# Reshaping a helical minibinder against a GyrI-like protein

The starting design is a 69-residue, two-helix minibinder lying against a GyrI-like domain-containing protein from Bacillota. Its first helix supplies most of the interface, running along a surface rich in aromatic side chains, while the second covers the edges. All structures and binding outcomes here come from a prediction model, not from experiments.

Target sequence: MEEIKAILESEEAMDDKLYAALSKKKKEISMQMMMYKNMLEQIDADMSAIRKGKSIMSYMEDIGIELVEVPKMYLLSIRKMIQEQDFPAEYGYCFEKLFKKMKEKNLTASAPPMVLFHGDEYSPFGLDTEFAVPINEYATGTRDFYPGLCLKTVVHGSYSQLSSVYAKQIEWAENEGYENCNALYEVYVTSPSEVLQESDFITEVYYPVKKILKK

Starting binder: SKKEKQRILITMQYGMSGMANQYGMLKGGAENTDDEERREKLLEMAEQVMAEFNEMLELVKEIYEEEDD

This is the structural model for those sequences.
Amino acid sequence: MEEIKAILESEEAMDDKLYAALSKKKKEISMQMMMYKNMLEQIDADMSAIRKGKSIMSYMEDIGIELVEVPKMYLLSIRKMIQEQDFPAEYGYCFEKLFKKMKEKNLTASAPPMVLFHGDEYSPFGLDTEFAVPINEYATGTRDFYPGLCLKTVVHGSYSQLSSVYAKQIEWAENEGYENCNALYEVYVTSPSEVLQESDFITEVYYPVKKILKK
Amino acid sequence: SKKEKQRILITMQYGMSGMANQYGMLKGGAENTDDEERREKLLEMAEQVMAEFNEMLELVKEIYEEEDD
Repeated sequence: MEEIKAILESEEAMDDKLYAALSKKKKEISMQMMMYKNMLEQIDADMSAIRKGKSIMSYMEDIGIELVEVPKMYLLSIRKMIQEQDFPAEYGYCFEKLFKKMKEKNLTASAPPMVLFHGDEYSPFGLDTEFAVPINEYATGTRDFYPGLCLKTVVHGSYSQLSSVYAKQIEWAENEGYENCNALYEVYVTSPSEVLQESDFITEVYYPVKKILKK
Repeated sequence: SKKEKQRILITMQYGMSGMANQYGMLKGGAENTDDEERREKLLEMAEQVMAEFNEMLELVKEIYEEEDD
């Protein structure tokens, strides 16, 4: 049915259909080249770590995955659709607004600030992003968040490696029979006052999951 | 494949969010120090992070514009 429908539509533009097929092949090759570029950058990071006295096994251990249970928390948050080019400005604005609101309402943070991602597919129109500060008790205007069972990775150093951390968490979950069941999030453990060098950054990455059970 | 492309793109987009936070933290650290040498180091690191962010932004746009099945 679908193939017949596609054939009928292509009778009007056979040359355009063939051109589109070739263009698609070219785009596929371009994507593979970009993947290899990212892999080379990761290899360069590994080589740099070895030069600084870290073994490659120590570097790989820093991208480890741990399965943990995370209890319910109360979030003071701002949620909005943000395009990636706007991330730097929105991070500053949203957290400033959150901290001002905390001061106005006399709220106390119970944990470091965090960002949640509610989108699971890429869109050029943006990412459904939630800037949040966990609060030590329920208050009007906060929301409940219960991540539950999560894959947890502790990332030391540059945030340039976060893309590969997410990819490994997603791959691990699929291979082990888990599926994502809630917003994934980052916790920014290192405060600005603690930063002296790049290696001082500590970011916790949480990927909420549930086991796929088949009967 | 389309699924692999989506995973690459979405994980890069998540990573860019983290870079934006790193940039903000470095800028905040630089604003809160009286040590001129430390301030200059933190600002240099912030510029490096922003350069990496912009490179990744450009790469994401290129990958996305390369449509596939």

Binder Tyr14 sits among target Phe117, Leu127, Tyr166 and Leu184. Farther along, binder Ser17, Ala20 and Asn21 face target Tyr91, and binder Gln22, Met25 and Leu26 reach target Phe201. Each design modifies the incumbent, the best binder so far. Residues numbered above 69 always belong to the target, and lower numbers are the binder's unless marked otherwise.

## Met16 to Leu

Met16, on the first helix, rests against Glu84 and Phe87. The swap is predicted to be tolerated, and the start remains the incumbent. Leucine keeps both partners, suggesting that either hydrophobic side chain serves, although Thr11 loses its backbone hydrogen bond to Ser163.

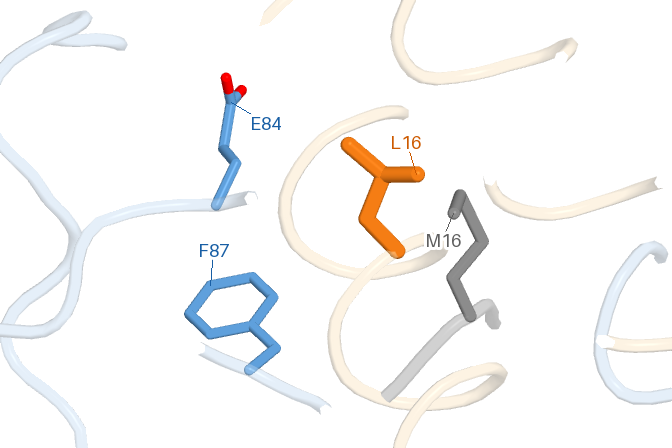
Met16 to Leu beside Glu84 and Phe87, with the old side chain gray, the new one orange and target residues blue. Each close-up shows one of several predicted models, with close polar atoms joined by dashes; the text follows the consensus of the predictions, so the two can differ.

## Tyr14 to Phe, Gly15 to Val, Gln22 to Phe, Phe53 to His

Tyr14 and Gln22 hydrogen-bond to the backbones of Gly119 and Tyr159, respectively. Gly15 grazes the surface around Ser163, and Phe53 leans on Phe87 and Pro88. The predicted effect is negative, and the set is dropped.

The binder shifts and both bonds disappear, though Val15 reaches Tyr159 and Ser160 and Phe22 spreads toward Val195. His53 trades Phe87 for Glu84. Added packing may fail to repay the lost bonds, but no single swap can be blamed.

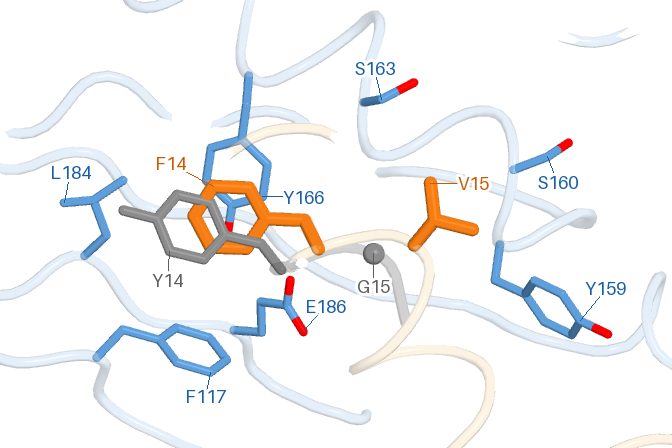
Tyr14 to Phe and Gly15 to Val, with target Phe117, Tyr159, Ser160 and Tyr166.

## Asn32 to Leu

Asn32, late in the first helix, has no consistent target partner. Predicted affinity is about the same, so the swap is not kept. Leucine reaches Pro192 and Ser193 while Arg38 loses its bond to Val195, possibly an even trade.

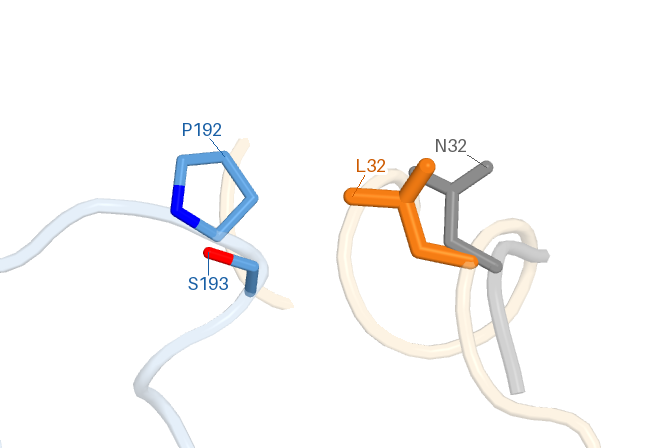
Asn32 to Leu near target Pro192 and Ser193.

## Glu67 to Pro

Glu67, in the binder's tail, only brushes target Lys24. The predicted effect is neutral, and the incumbent stands. Proline finds no lasting contact, as might be expected at the fringe of the interface.

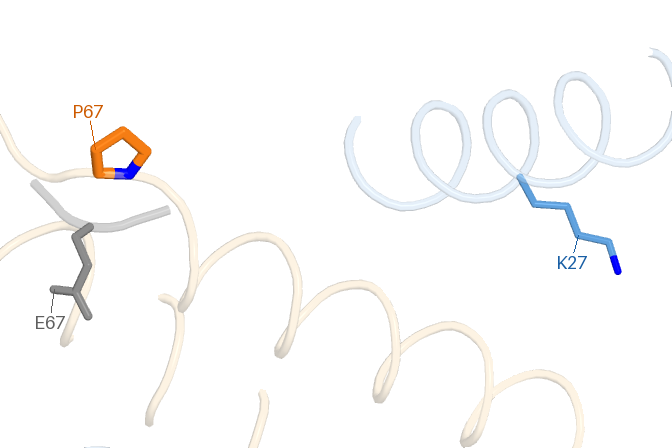
Glu67 to Pro, shown with target Lys27.

## Arg38 to Gln

From the second helix, Arg38 lies against Leu196 and hydrogen-bonds to the Val195 backbone. Glutamine is predicted to be tolerated, but is not carried forward. It stays against Leu196 and bonds to that residue's backbone instead, plausibly an equivalent hold on the loop.

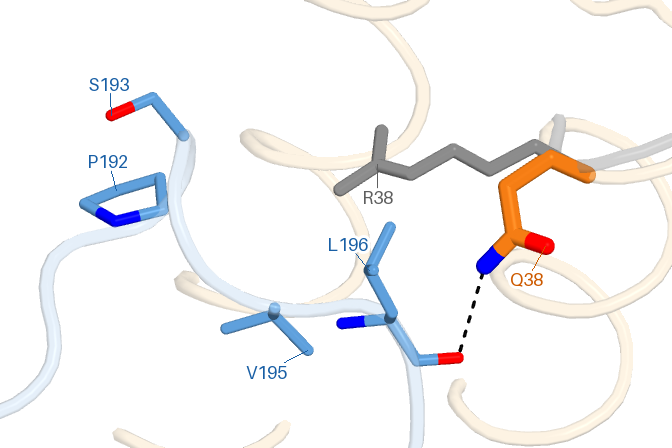
Arg38 to Gln beside target Pro192, Ser193, Val195 and Leu196.

## Arg38 to Asn

The same arginine, with its Val195 and Leu196 contacts, becomes a shorter amide. Predicted binding hardly changes, and arginine stays. Asparagine merely skims Leu196, which suggests that a hydrogen bond from this position is dispensable.

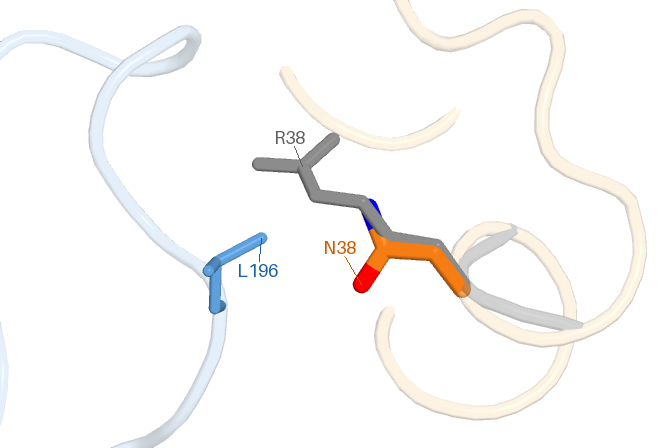
Arg38 to Asn near target Leu196, with the old binder superimposed on the new pose.

## Leu59 to Ile

Leu59, on the second helix, touches target Met34. The design is predicted to bind about as tightly as the incumbent, which remains. Isoleucine preserves the contact, so branching seems unimportant here.

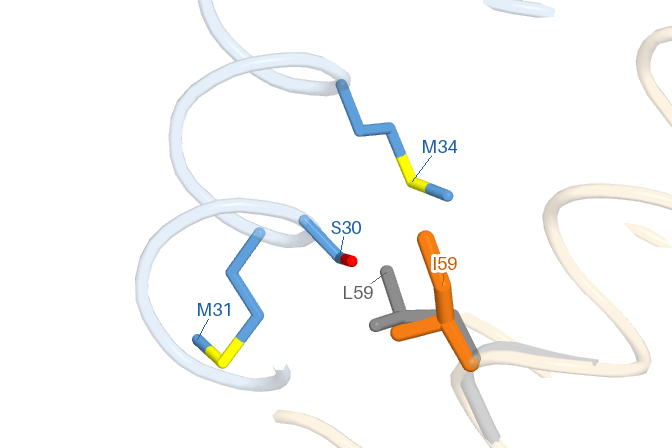
Leu59 to Ile near target Ser30, Met31 and Met34, with the old binder overlaid on the new pose.

## Lys41 to Met

Lys41, also on the second helix, hydrogen-bonds to the Leu196 backbone. The predicted effect is negligible, and lysine is retained. Methionine substitutes nonpolar contact with Leu196, and Arg38 gains a bond to the Ser193 backbone, perhaps compensating.

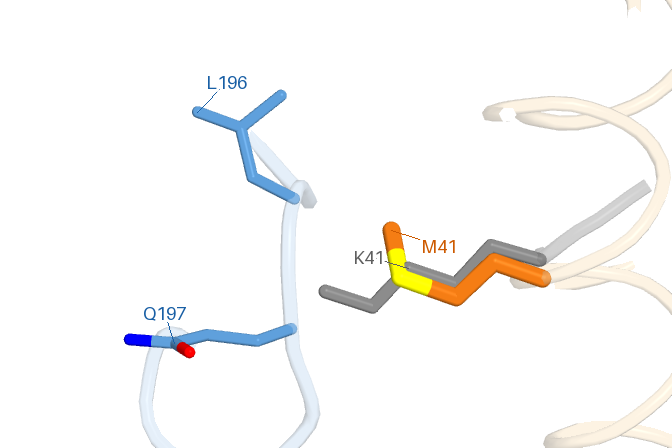
Lys41 to Met beside target Leu196 and Gln197.

## Glu62 to Gln

Glu62 sits late in the second helix without a stable target contact. Removing its charge leaves predicted affinity essentially level and the incumbent in place. Glutamine is equally unengaged, which probably explains the indifference.

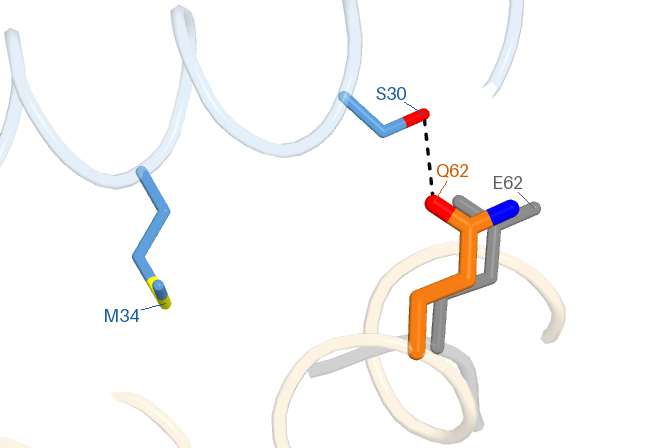
Glu62 to Gln, shown with target Ser30 and Met34.

## Gln13 to Phe, Leu26 to Phe, Phe53 to Gln, Glu67 to Met

Gln13 hydrogen-bonds to Glu84 and touches Phe87, Tyr122 and Leu127. Leu26 meets Phe201, Phe53 covers Phe87 and Pro88, and Glu67 is nearly free. Together the swaps are predicted to be tolerated, and none is adopted.

Phe13 fills out a broader patch including Ile82 and Phe117, and Phe26 adds Val195 and Gln197. However, the Glu84 bond goes, as does Gln22's bond to Tyr159, and Gln53 releases Phe87. Gains and losses may cancel.

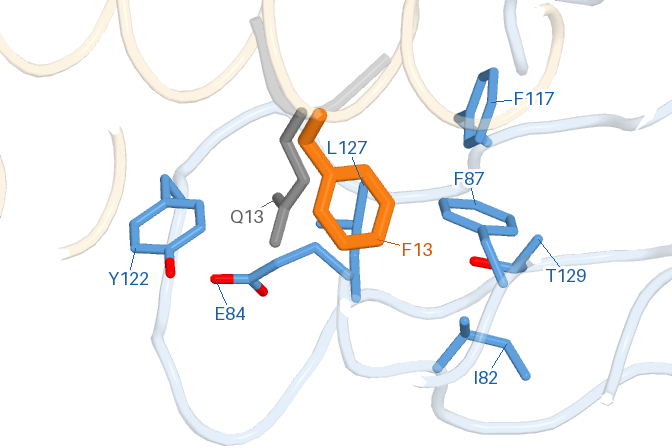
Gln13 to Phe among target Ile82, Glu84, Phe87, Phe117, Tyr122 and Leu127.

## Tyr14 to Phe, Ala20 to Val, Glu66 to Asp, Glu67 to Asp

Tyr14 bonds to Gly119, and Ala20 nestles against Phe87, Pro88 and Tyr91. In the tail, Glu66 touches target Lys27 and Glu67 grazes target Lys24. This design is predicted to bind more weakly and is discarded.

Phe14 keeps the ring's neighbours but lacks the hydroxyl for Gly119. Val20 retains alanine's partners, and neither aspartate engages. The missing hydroxyl is a reasonable suspect, though valine's bulk or the lost tail contact could contribute.

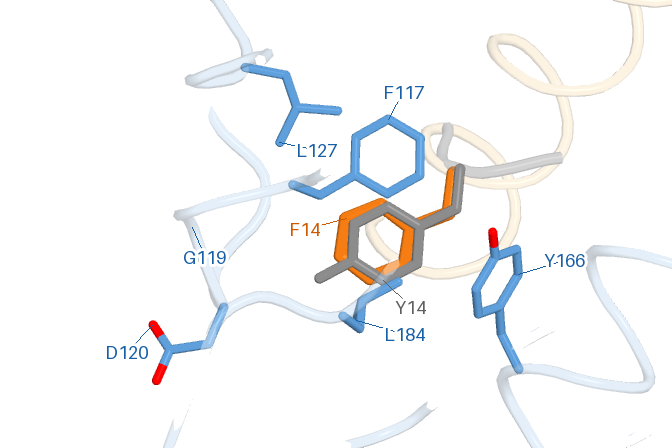
Tyr14 to Phe among target Phe117, Gly119, Leu127, Tyr166 and Leu184.

## Ser17 to Gly

Ser17 presses against Phe87, Tyr91 and Phe117, bonding to Tyr91 through both side chain and backbone. The swap is predicted to be advantageous, and this design becomes the incumbent.

Glycine keeps only the backbone bond, while Val49 gains contact with Tyr159. The contacts alone do not explain the improvement. Serine may crowd the aromatic rings, or its hydroxyl may be costly to bury among them.

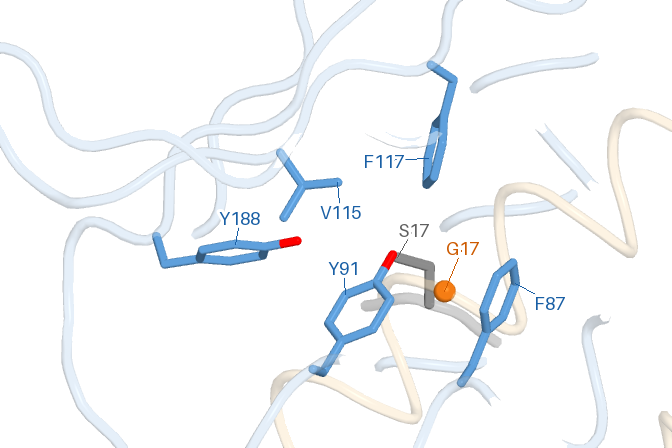
Ser17 to Gly facing target Phe87, Tyr91, Val115, Phe117 and Tyr188.

## Arg7 to Lys

In the Gly17 incumbent, Arg7 lies on Ile170 and forms a salt bridge with Glu174. Predicted affinity barely moves, so arginine stays. Lysine reproduces both interactions, suggesting that either long, positive side chain suffices.

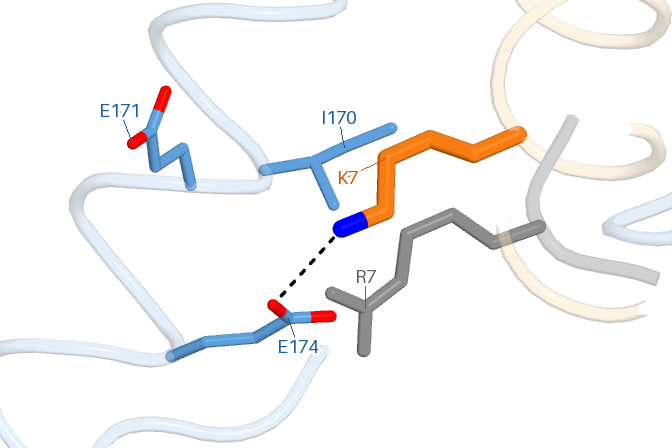
Arg7 to Lys beside target Ile170, Glu171 and Glu174.

## Ile10 to Leu, Thr11 to Glu, Tyr14 to Met, Asn21 to Ile

Ile10 lines the loop from Asp120 to Tyr122, and Thr11 meets Tyr166 and Ala167. Tyr14 occupies its hydrophobic pocket, while Asn21 touches Tyr91 and Tyr188. Predicted affinity is lower, and the incumbent holds.

Leu10, Glu11 and Ile21 keep those neighbours, but Met14 loses Leu127, Leu184 and the Gly119 bond, gaining a backbone bond to Tyr166. The backbone bonds from position 11 to Ser163 and from Gly17 to Tyr91 also vanish. Poorer pocket filling is a plausible cause, though not an isolated one.

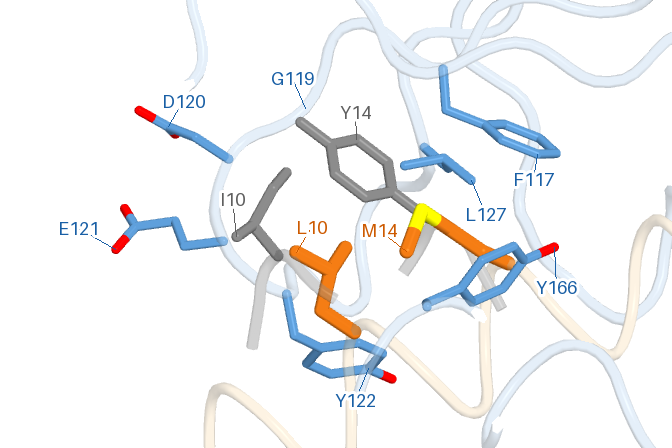
Tyr14 to Met and Ile10 to Leu, with target Phe117, Gly119, Tyr122, Leu127 and Tyr166.

## Leu9 to Phe, Ile10 to Val, Tyr14 to Glu, Gln22 to Ile

Leu9 and Ile10 contact the Tyr122 loop, Tyr14 bonds to nearby Gly119, and Gln22 touches Tyr159 and Phe201. The combination is predicted to be severely damaging and is rejected.

Phe9 scarcely reaches Tyr122, Val10 disengages, and Ile22 loses Tyr159. Glu14 gives up Gly119 and Leu127 and puts a carboxylate among Phe117, Tyr166 and Leu184. Burying a charge while loosening the loop could account for so large a drop.

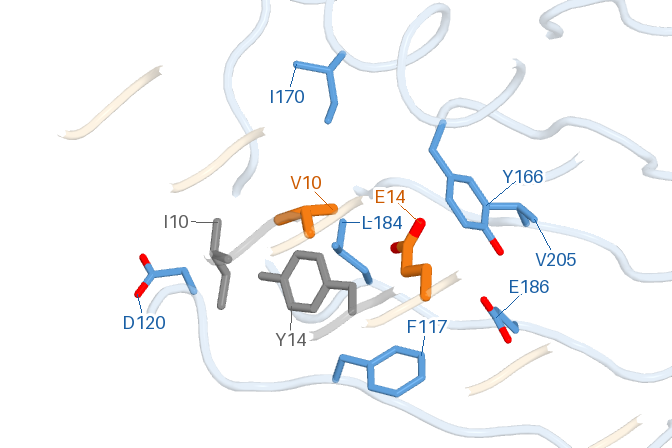
Tyr14 to Glu and Ile10 to Val, with target Phe117, Asp120, Tyr166, Leu184 and Glu186.

## Gly15 to Gln, Gly24 to Gln, Gly28 to Lys, Glu66 to Met

Gly15 lightly touches Tyr159, Leu162, Ser163 and Tyr166. Gly24, Gly28 and Glu66 have no persistent partners in the incumbent. The design is predicted to bind more tightly and takes over.

Gln15 hydrogen-bonds to the backbones of Tyr159 and Ser163 and to the Ser163 side chain. Gln24 bonds to the Pro88 backbone and lies against Tyr91 and Gly92. Lys28 reaches Pro192, and Met66 meets target Glu28. The new side chains probably fill vacant space, and replacing glycines may also steady the helix, but the credit belongs to the group.

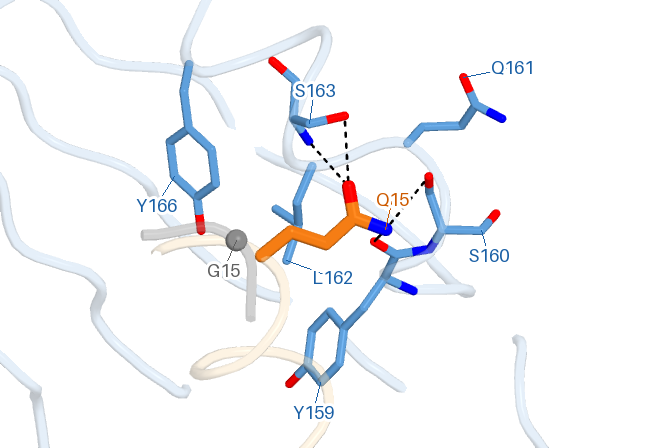
Gly15 to Gln beside target Tyr159, Ser160, Leu162, Ser163 and Tyr166.

## The final design and what the target favors

The best design combines Ser17 to Gly with Gly15 to Gln, Gly24 to Gln, Gly28 to Lys and Glu66 to Met. Its predicted affinity is far higher than the start's, and its interface is modelled with confidence.

Final binder: SKKEKQRILITMQYQMGGMANQYQMLKKGAENTDDEERREKLLEMAEQVMAEFNEMLELVKEIYEMEDD

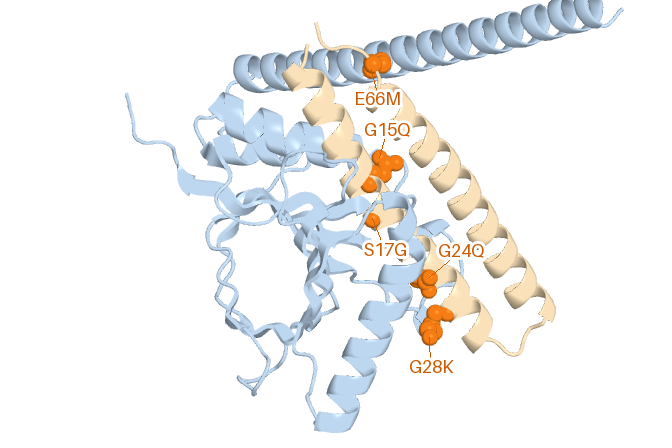
The final complex, with the target pale blue, the binder pale orange and side chains that differ from the start as orange spheres.

The predictions favor an interface carried by the first helix, with tyrosine at position 14 filling the hydrophobic pocket and bonding to Gly119. Every design that replaces it fares worse, although each includes other swaps. Around it, the best design keeps a positive residue at 7 for Glu174, aliphatic side chains at 9 and 10 against Tyr122, a small Ala20 against Tyr91, and hydrophobic Met25 and Leu26 on Phe201.

Size preferences are local. Glycine is favored over serine at 17, facing the aromatic rings, whereas glutamines at 15 and 24, lysine at 28 and methionine at 66 are favored as a set. Single swaps at 16, 32, 38, 41, 59, 62 and 67 make little predicted difference, and extra hydrophobic contact alone promises no gain. The predictions argue against combinations that remove Tyr14's hydroxyl or ring, above all one that puts an acid in its pocket while releasing the Tyr122 loop.